Biochemist: The target is adenosylcobinamide kinase from Eubacteriales, possibly one domain of it: MIMIIGGAYQGKLAFAKKIYPDVTWADGAVCTEEELYSCEGIYHFHQYIERKIKEGEPIDDLAEELIRKNPELILITDEIGYGIVPVDRMEREYREQTGRVCTRLAAYSEKVYRVMCGIGQVIKEV

The starting binder is a nanobody: QVQLQESGGGLVQAGGSLRVSCAASGRILSSNASAWFRQAPGKEREFLAAMRLSGRTEYGDSVRGRFTISRDYAKNSVDLQLDGLRPEDTAVYYCAARLYGDDIDAEENWRYWGQGTQVTVSS

A model of the two together, with the target as the first chain:
Amino acid sequence: MIMIIGGAYQGKLAFAKKIYPDVTWADGAVCTEEELYSCEGIYHFHQYIERKIKEGEPIDDLAEELIRKNPELILITDEIGYGIVPVDRMEREYREQTGRVCTRLAAYSEKVYRVMCGIGQVIKEV
Amino acid sequence: QVQLQESGGGLVQAGGSLRVSCAASGRILSSNASAWFRQAPGKEREFLAAMRLSGRTEYGDSVRGRFTISRDYAKNSVDLQLDGLRPEDTAVYYCAARLYGDDIDAEENWRYWGQGTQVTVSS
Repeated sequence: MIMIIGGAYQGKLAFAKKIYPDVTWADGAVCTEEELYSCEGIYHFHQYIERKIKEGEPIDDLAEELIRKNPELILITDEIGYGIVPVDRMEREYREQTGRVCTRLAAYSEKVYRVMCGIGQVIKEV
Repeated sequence: QVQLQESGGGLVQAGGSLRVSCAASGRILSSNASAWFRQAPGKEREFLAAMRLSGRTEYGDSVRGRFTISRDYAKNSVDLQLDGLRPEDTAVYYCAARLYGDDIDAEENWRYWGQGTQVTVSS
């Protein structure tokens, strides 16, 4: 698994397309569960998690299921958790759950990039 | 419509070497993990080697140290170098691509397969 992380609007997808020009990308904002487990790459993964939480779907096993079913996925996500802690209960749950899933996936991933202002830096490589 | 095609099989004497190559129509080898398996007559397919998209390699115990998987970016191919060949290495050699399970040496976890190339090692 390969992860590409960074703040919103940092050019993560453009960076990913430059270094992996042959990968086809699913949109986490709208993709199905079937598409998640079959795609080569995904962007907006944090929005996939947000949709599942808002729909009341359990995501406790999401990281382990994804590792098991799509171990070679290239995953693009916003880093959630920078700035002021939200007062809204749903927003805190989203922040915590996204952080938990992404921490597990980063521990599994063989390479992690962080993108800032369109510039990618390798922050993990095994 | 993904098609994998193996080449480079043939007849070789024991102790010899051979290089088999896997090519694909389109982008499957440059956007996914790849593997080599083999099947001798009347036997199950045996895992030989895999290359993850990251470039990390894994080998089956029976071929570790004798076989080497590599990617040729110029040819857009995934190759298997077969060294120290023995008559027991006689089989059809298959390329696979797209790992979608957690057991890399399980043939059912690979989506795309080539037709195979025959390798025959004479004593």

Where does it sit?

Structural biologist: On a largely acidic patch, mostly loops. Numbering each chain sequentially, CDR1 meets target D22 and E40, CDR2 meets E72 and E110, and CDR3 reaches S38, C39, R68 and P71. Every structure and binding effect here is computed, not measured.

Biochemist: Binder R27 hydrogen-bonds to target D22's backbone, and binder N32 to target E40. Verdict on R27Y/N32H?

Structural biologist: Predicted to be detrimental, with no reliable pose. Either mutation could be responsible. The starting design remains the template, our best so far.

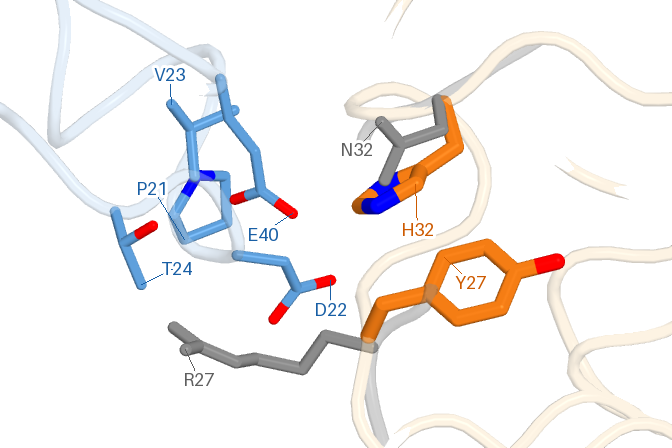
R27Y/N32H laid onto the template's pose near target D22 and E40, with old side chains gray, new ones orange and target residues blue. Only one of the repeated predictions is pictured each time, with dashes for its possible hydrogen bonds; the text counts only contacts that most of the models share.

Biochemist: Binder I28 has no steady contact, and G101 grazes target R68, K69 and P71. How would binding shift with I28F/G101S?

Structural biologist: It is predicted to weaken, and placement becomes uncertain. Glycine's flexibility may matter, but the contacts offer no explanation.

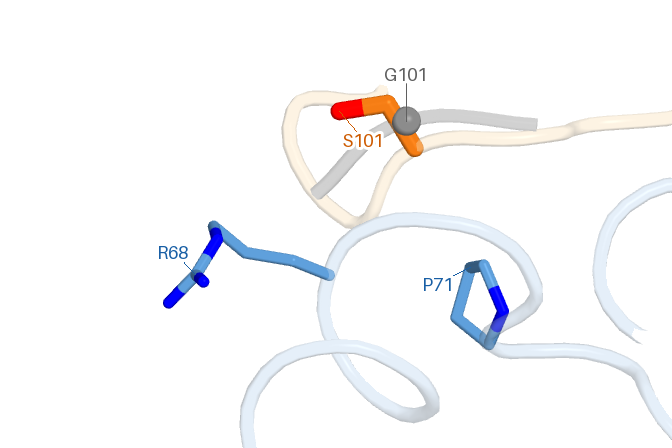
G101S beside target R68 and P71.

Biochemist: Binder L99 rests against target P71 and E72, while Y100 skims target R68, K69 and P71. Does R27Y/L99Q/Y100N tend to improve or spoil binding?

Structural biologist: It spoils predicted binding, leaving no dependable pose. Polar glutamine may suit the proline less well than leucine does, though nothing isolates that mutation.

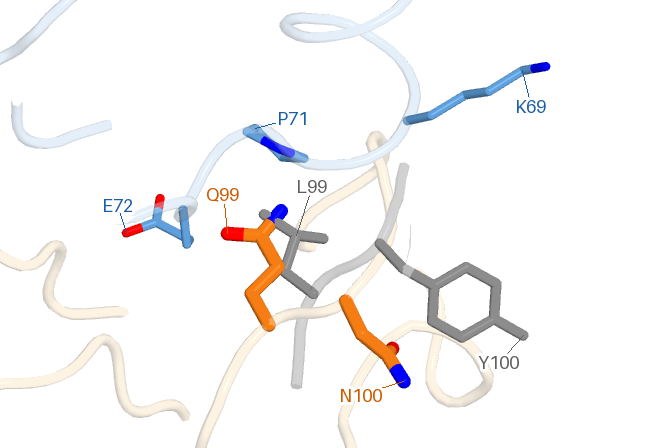
L99Q/Y100N beside target K69, P71 and E72.

Biochemist: Binder R27 touches target D22, A33 touches target E72, and R98 hydrogen-bonds to the target backbone at S38 and C39. Should I worry about R27T/A33K/R98S?

Structural biologist: Yes, binding is predicted to worsen. No clear pose emerges; removing two arginines beside an acidic surface is a plausible cost.

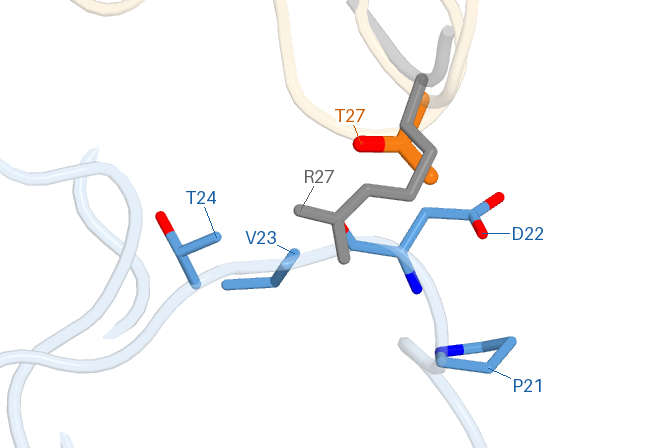
R27T laid onto the template's pose near target P21 and D22.

Biochemist: Binder Y100 only skims the target around K69. Does Y100T enhance binding?

Structural biologist: Yes, it enhances modelled binding and joins the template. Threonine skims the same residues, and binder L53 loses its backbone hydrogen bond to target E72, so the contacts don't explain the gain.

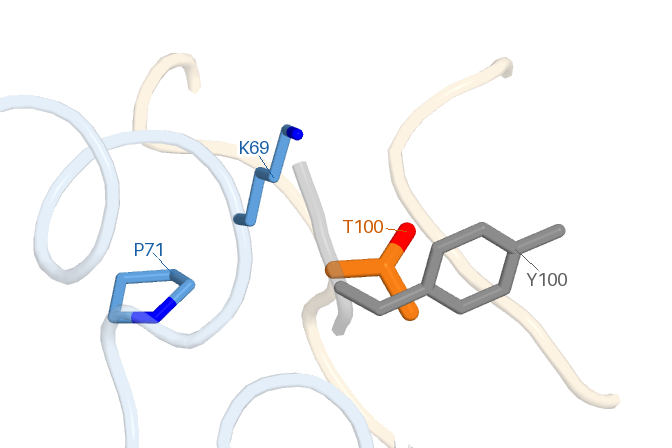
Y100T beside target K69 and P71.

Biochemist: Binder R52 forms salt bridges with target E72 and E110, and L53 lies against target Y20 and I74. Verdict on R52I/L53V?

Structural biologist: Strongly detrimental in the prediction, with no trustworthy pose. Isoleucine cannot pair with the glutamates, and the shorter valine may not reach the hydrophobic patch.

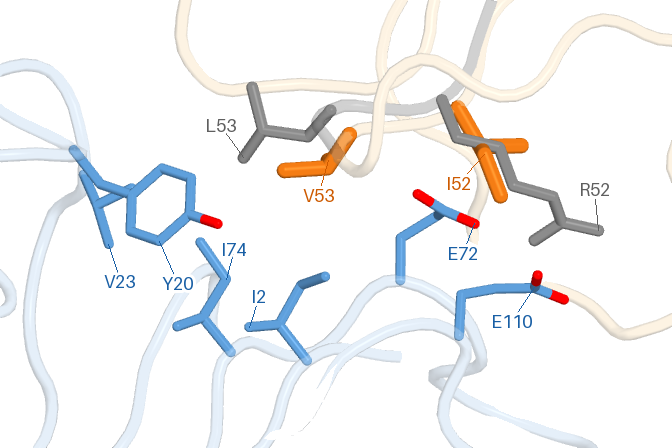
R52I/L53V beside target Y20, E72, I74 and E110.

Biochemist: Binder N32 hydrogen-bonds to target E40, and L99 covers target P71 and E72. How would binding shift with N32R/L99F?

Structural biologist: It is predicted to strengthen, so both enter the template. R32 forms a salt bridge with target E40 and hydrogen-bonds to D22's backbone, while F99 keeps leucine's partners. Nearby, binder S30 lets go of target D22. Charge pairing and a broader nonpolar face could each help.

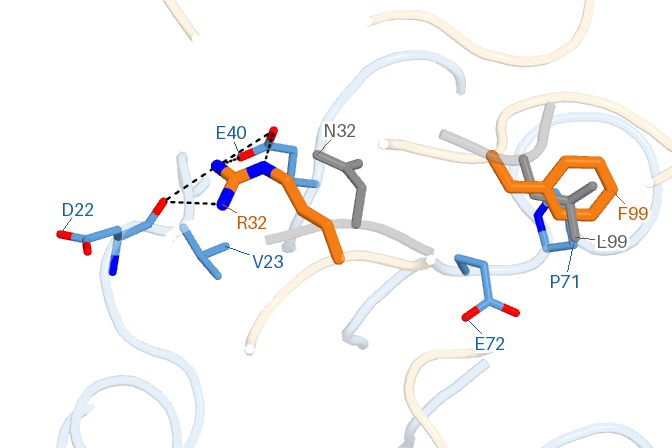
N32R/L99F beside target D22, E40, P71 and E72.

Biochemist: Binder S30 now brushes target Y20 and P21, while S31 touches that tyrosine and hydrogen-bonds to the proline's backbone. Does S30W/S31I improve or spoil binding?

Structural biologist: It is predicted to spoil it badly, and the pose is unresolved. Two bulky residues may crowd the loop, and isoleucine lacks serine's hydroxyl.

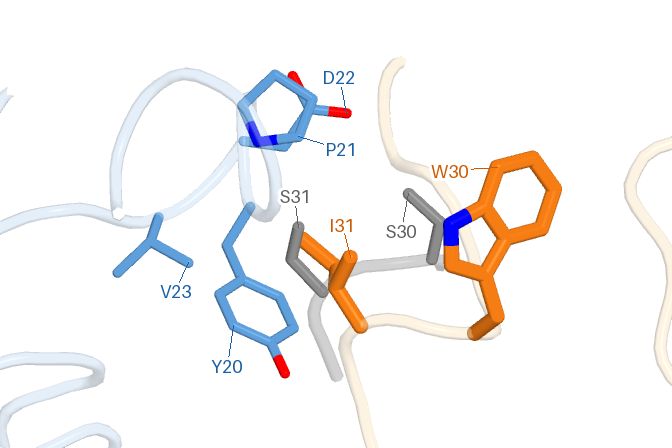
S30W/S31I beside target Y20, P21 and D22.

Biochemist: Binder R27 now contacts target P21 and D22, and R56 forms a salt bridge with target E110. Should R27Y/R56H worry me?

Structural biologist: Yes, predicted binding is far worse, with no credible placement. Mostly neutral histidine probably sacrifices the salt bridge, though its effect isn't isolated.

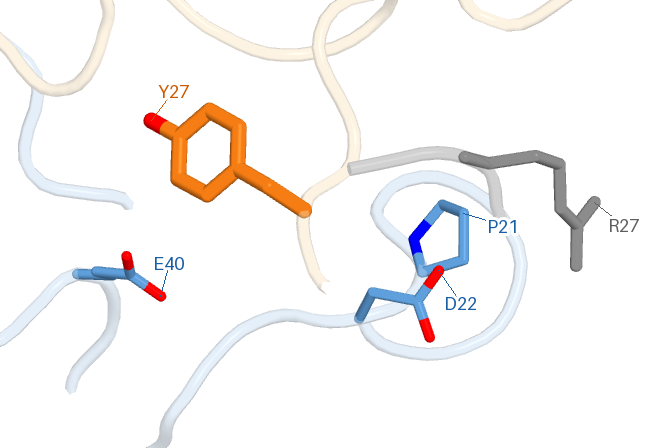
R27Y laid onto the template's pose near target P21, D22 and E40.

Biochemist: Binder T100 grazes target K69 and P71. Does T100A enhance binding?

Structural biologist: No, it reduces computed binding. Alanine grazes the same pair, but binder R32 trades its E40 salt bridge and D22 hydrogen bond for other target contacts. The cost may therefore be indirect.

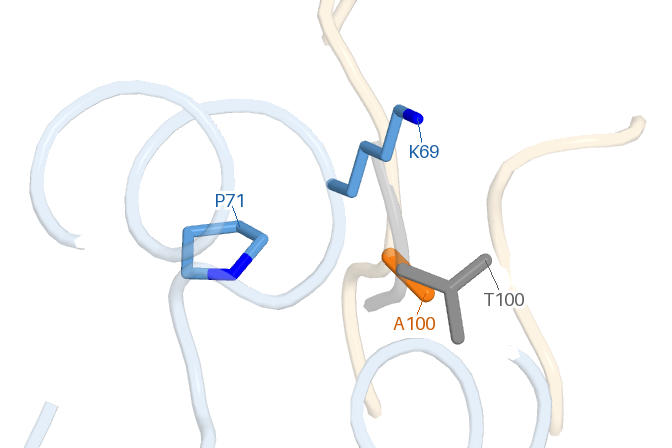
T100A beside target K69 and P71.

Biochemist: Binder R27 meets target P21 and D22, F99 covers target P71 and E72, and D102 touches target R68. Verdict on R27Y/F99W/D102E?

Structural biologist: Predicted to be beneficial, making this variant the template. Y27 hydrogen-bonds to target E40, W99 keeps the same partners, and E102 makes a salt bridge and a backbone hydrogen bond with target R68. Binder I28 takes over at target P21 and D22, and R32 adds a salt bridge to that aspartate. Glutamate's longer reach may help, but no mutation earns sole credit, and R27Y also appears in losing variants.

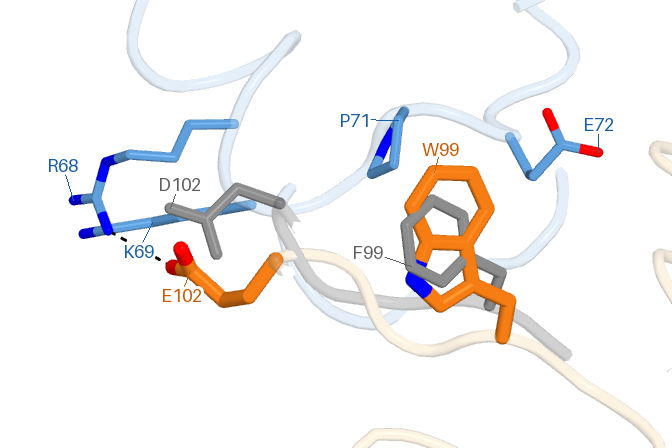
F99W/D102E beside target R68, P71 and E72.

Biochemist: Binder S54 sits against target E110 and hydrogen-bonds to it. How would binding shift with S54L?

Structural biologist: It is expected to weaken sharply, with no settled pose. Leucine probably removes that bond and puts nonpolar bulk beside a charge.

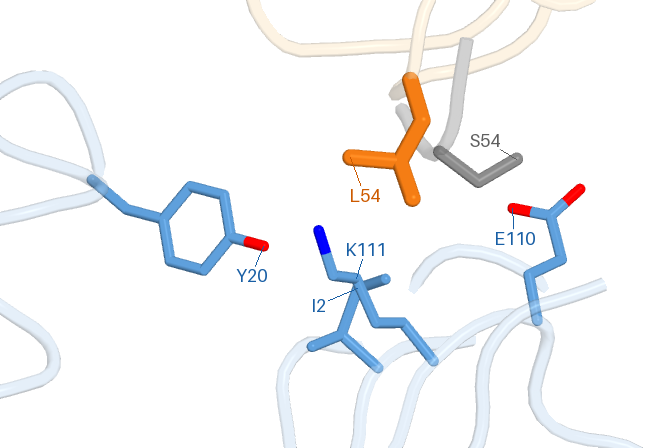
S54L beside target E110 and K111.

Biochemist: Binder S31 contacts target Y20 and P21, and R52 pairs with target E110. Does S31T/R52N improve or spoil binding?

Structural biologist: It severely spoils modelled binding, and the nanobody cannot be placed reliably. Lost charge would fit both variants that replace R52, although threonine's extra methyl may also interfere.

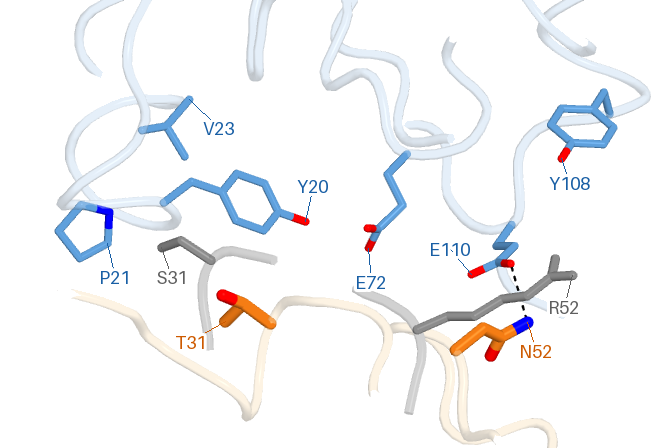
S31T/R52N beside target Y20, P21 and E110.

Biochemist: Binder L53 nestles among target I2, Y20 and I74, its backbone again bonded to target E72. Should I worry about L53P?

Structural biologist: Yes, binding is predicted to worsen greatly, without a convincing pose. Proline has no backbone NH and less reach, so it probably compromises both interactions.

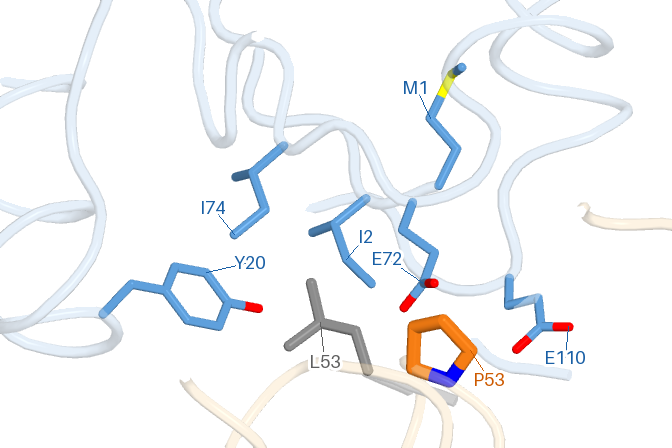
L53P beside target I2, Y20, E72 and I74.

Biochemist: Binder S31 hydrogen-bonds to target P21's backbone, and R32 bridges target D22 and E40. Does S31Y/R32K enhance binding?

Structural biologist: No, predicted binding falls steeply. Y31 lies against target Y20, D22 and V23 without the hydrogen bond, and K32 touches target E72 with neither salt bridge. Binder Y27 and I28 also lose contacts. New backbone bonds to target E72 apparently cannot offset this disruption of CDR1.

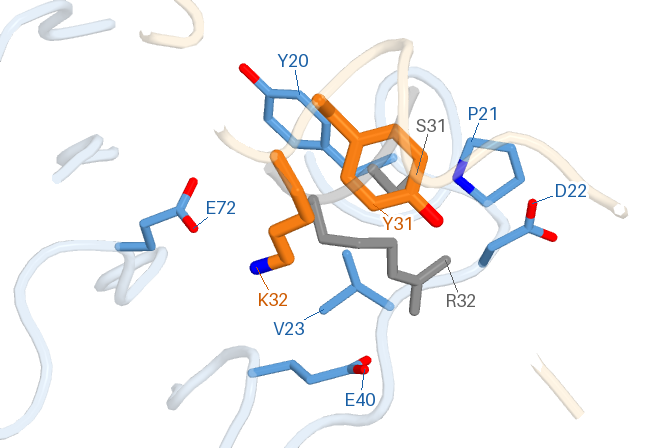
S31Y/R32K beside target Y20, D22, E40 and E72.

Biochemist: Binder G26 brushes target D22, and binder R111 has no steady partner. Verdict on G26A/R111Y?

Structural biologist: Detrimental, by prediction. Neither gains a contact. Binder Y27 leaves target E40 for P21 and D22, which binder I28 releases, so replacing glycine may reshape the loop.

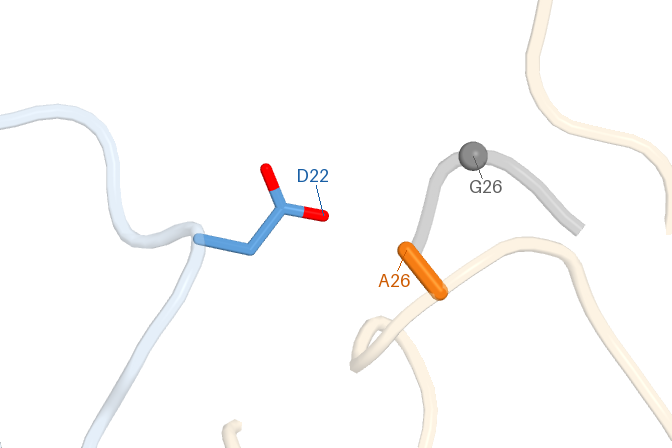
G26A near target D22, with the template laid onto the variant's pose.

Biochemist: Which design comes out best overall?

Structural biologist: The one carrying R27Y/N32R/L99W/Y100T/D102E, predicted to be far better than the start, with a confidently modelled interface: QVQLQESGGGLVQAGGSLRVSCAASGYILSSRASAWFRQAPGKEREFLAAMRLSGRTEYGDSVRGRFTISRDYAKNSVDLQLDGLRPEDTAVYYCAARWTGEDIDAEENWRYWGQGTQVTVSS

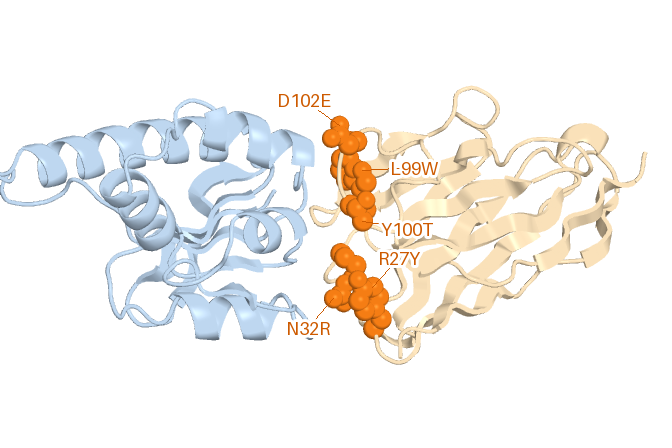
The whole final complex, with the target pale blue, the binder pale orange and side chains that differ from the start as orange spheres.

Biochemist: What does this target want from a binder?

Structural biologist: The predictions favor positive charges and hydrogen-bond donors facing its acids. Binder R32 serves target D22 and E40, with Y27 and R98 also engaging that glutamate, while binder R52, S54 and R56 surround target E110. The charges reverse where binder E102 meets target R68.

They also favor leucine at binder position 53 against target I2, Y20 and I74, an aromatic at 99 over target P71, a small serine at 31 and, for unclear reasons, threonine at 100. They disfavor proline at 53, leucine at 54, added bulk at 30 and 31, and replacing the arginines at 32, 52, 56 or 98. Only positions 53, 54 and 100 have single-mutation evidence; the other preferences are inferred from combinations.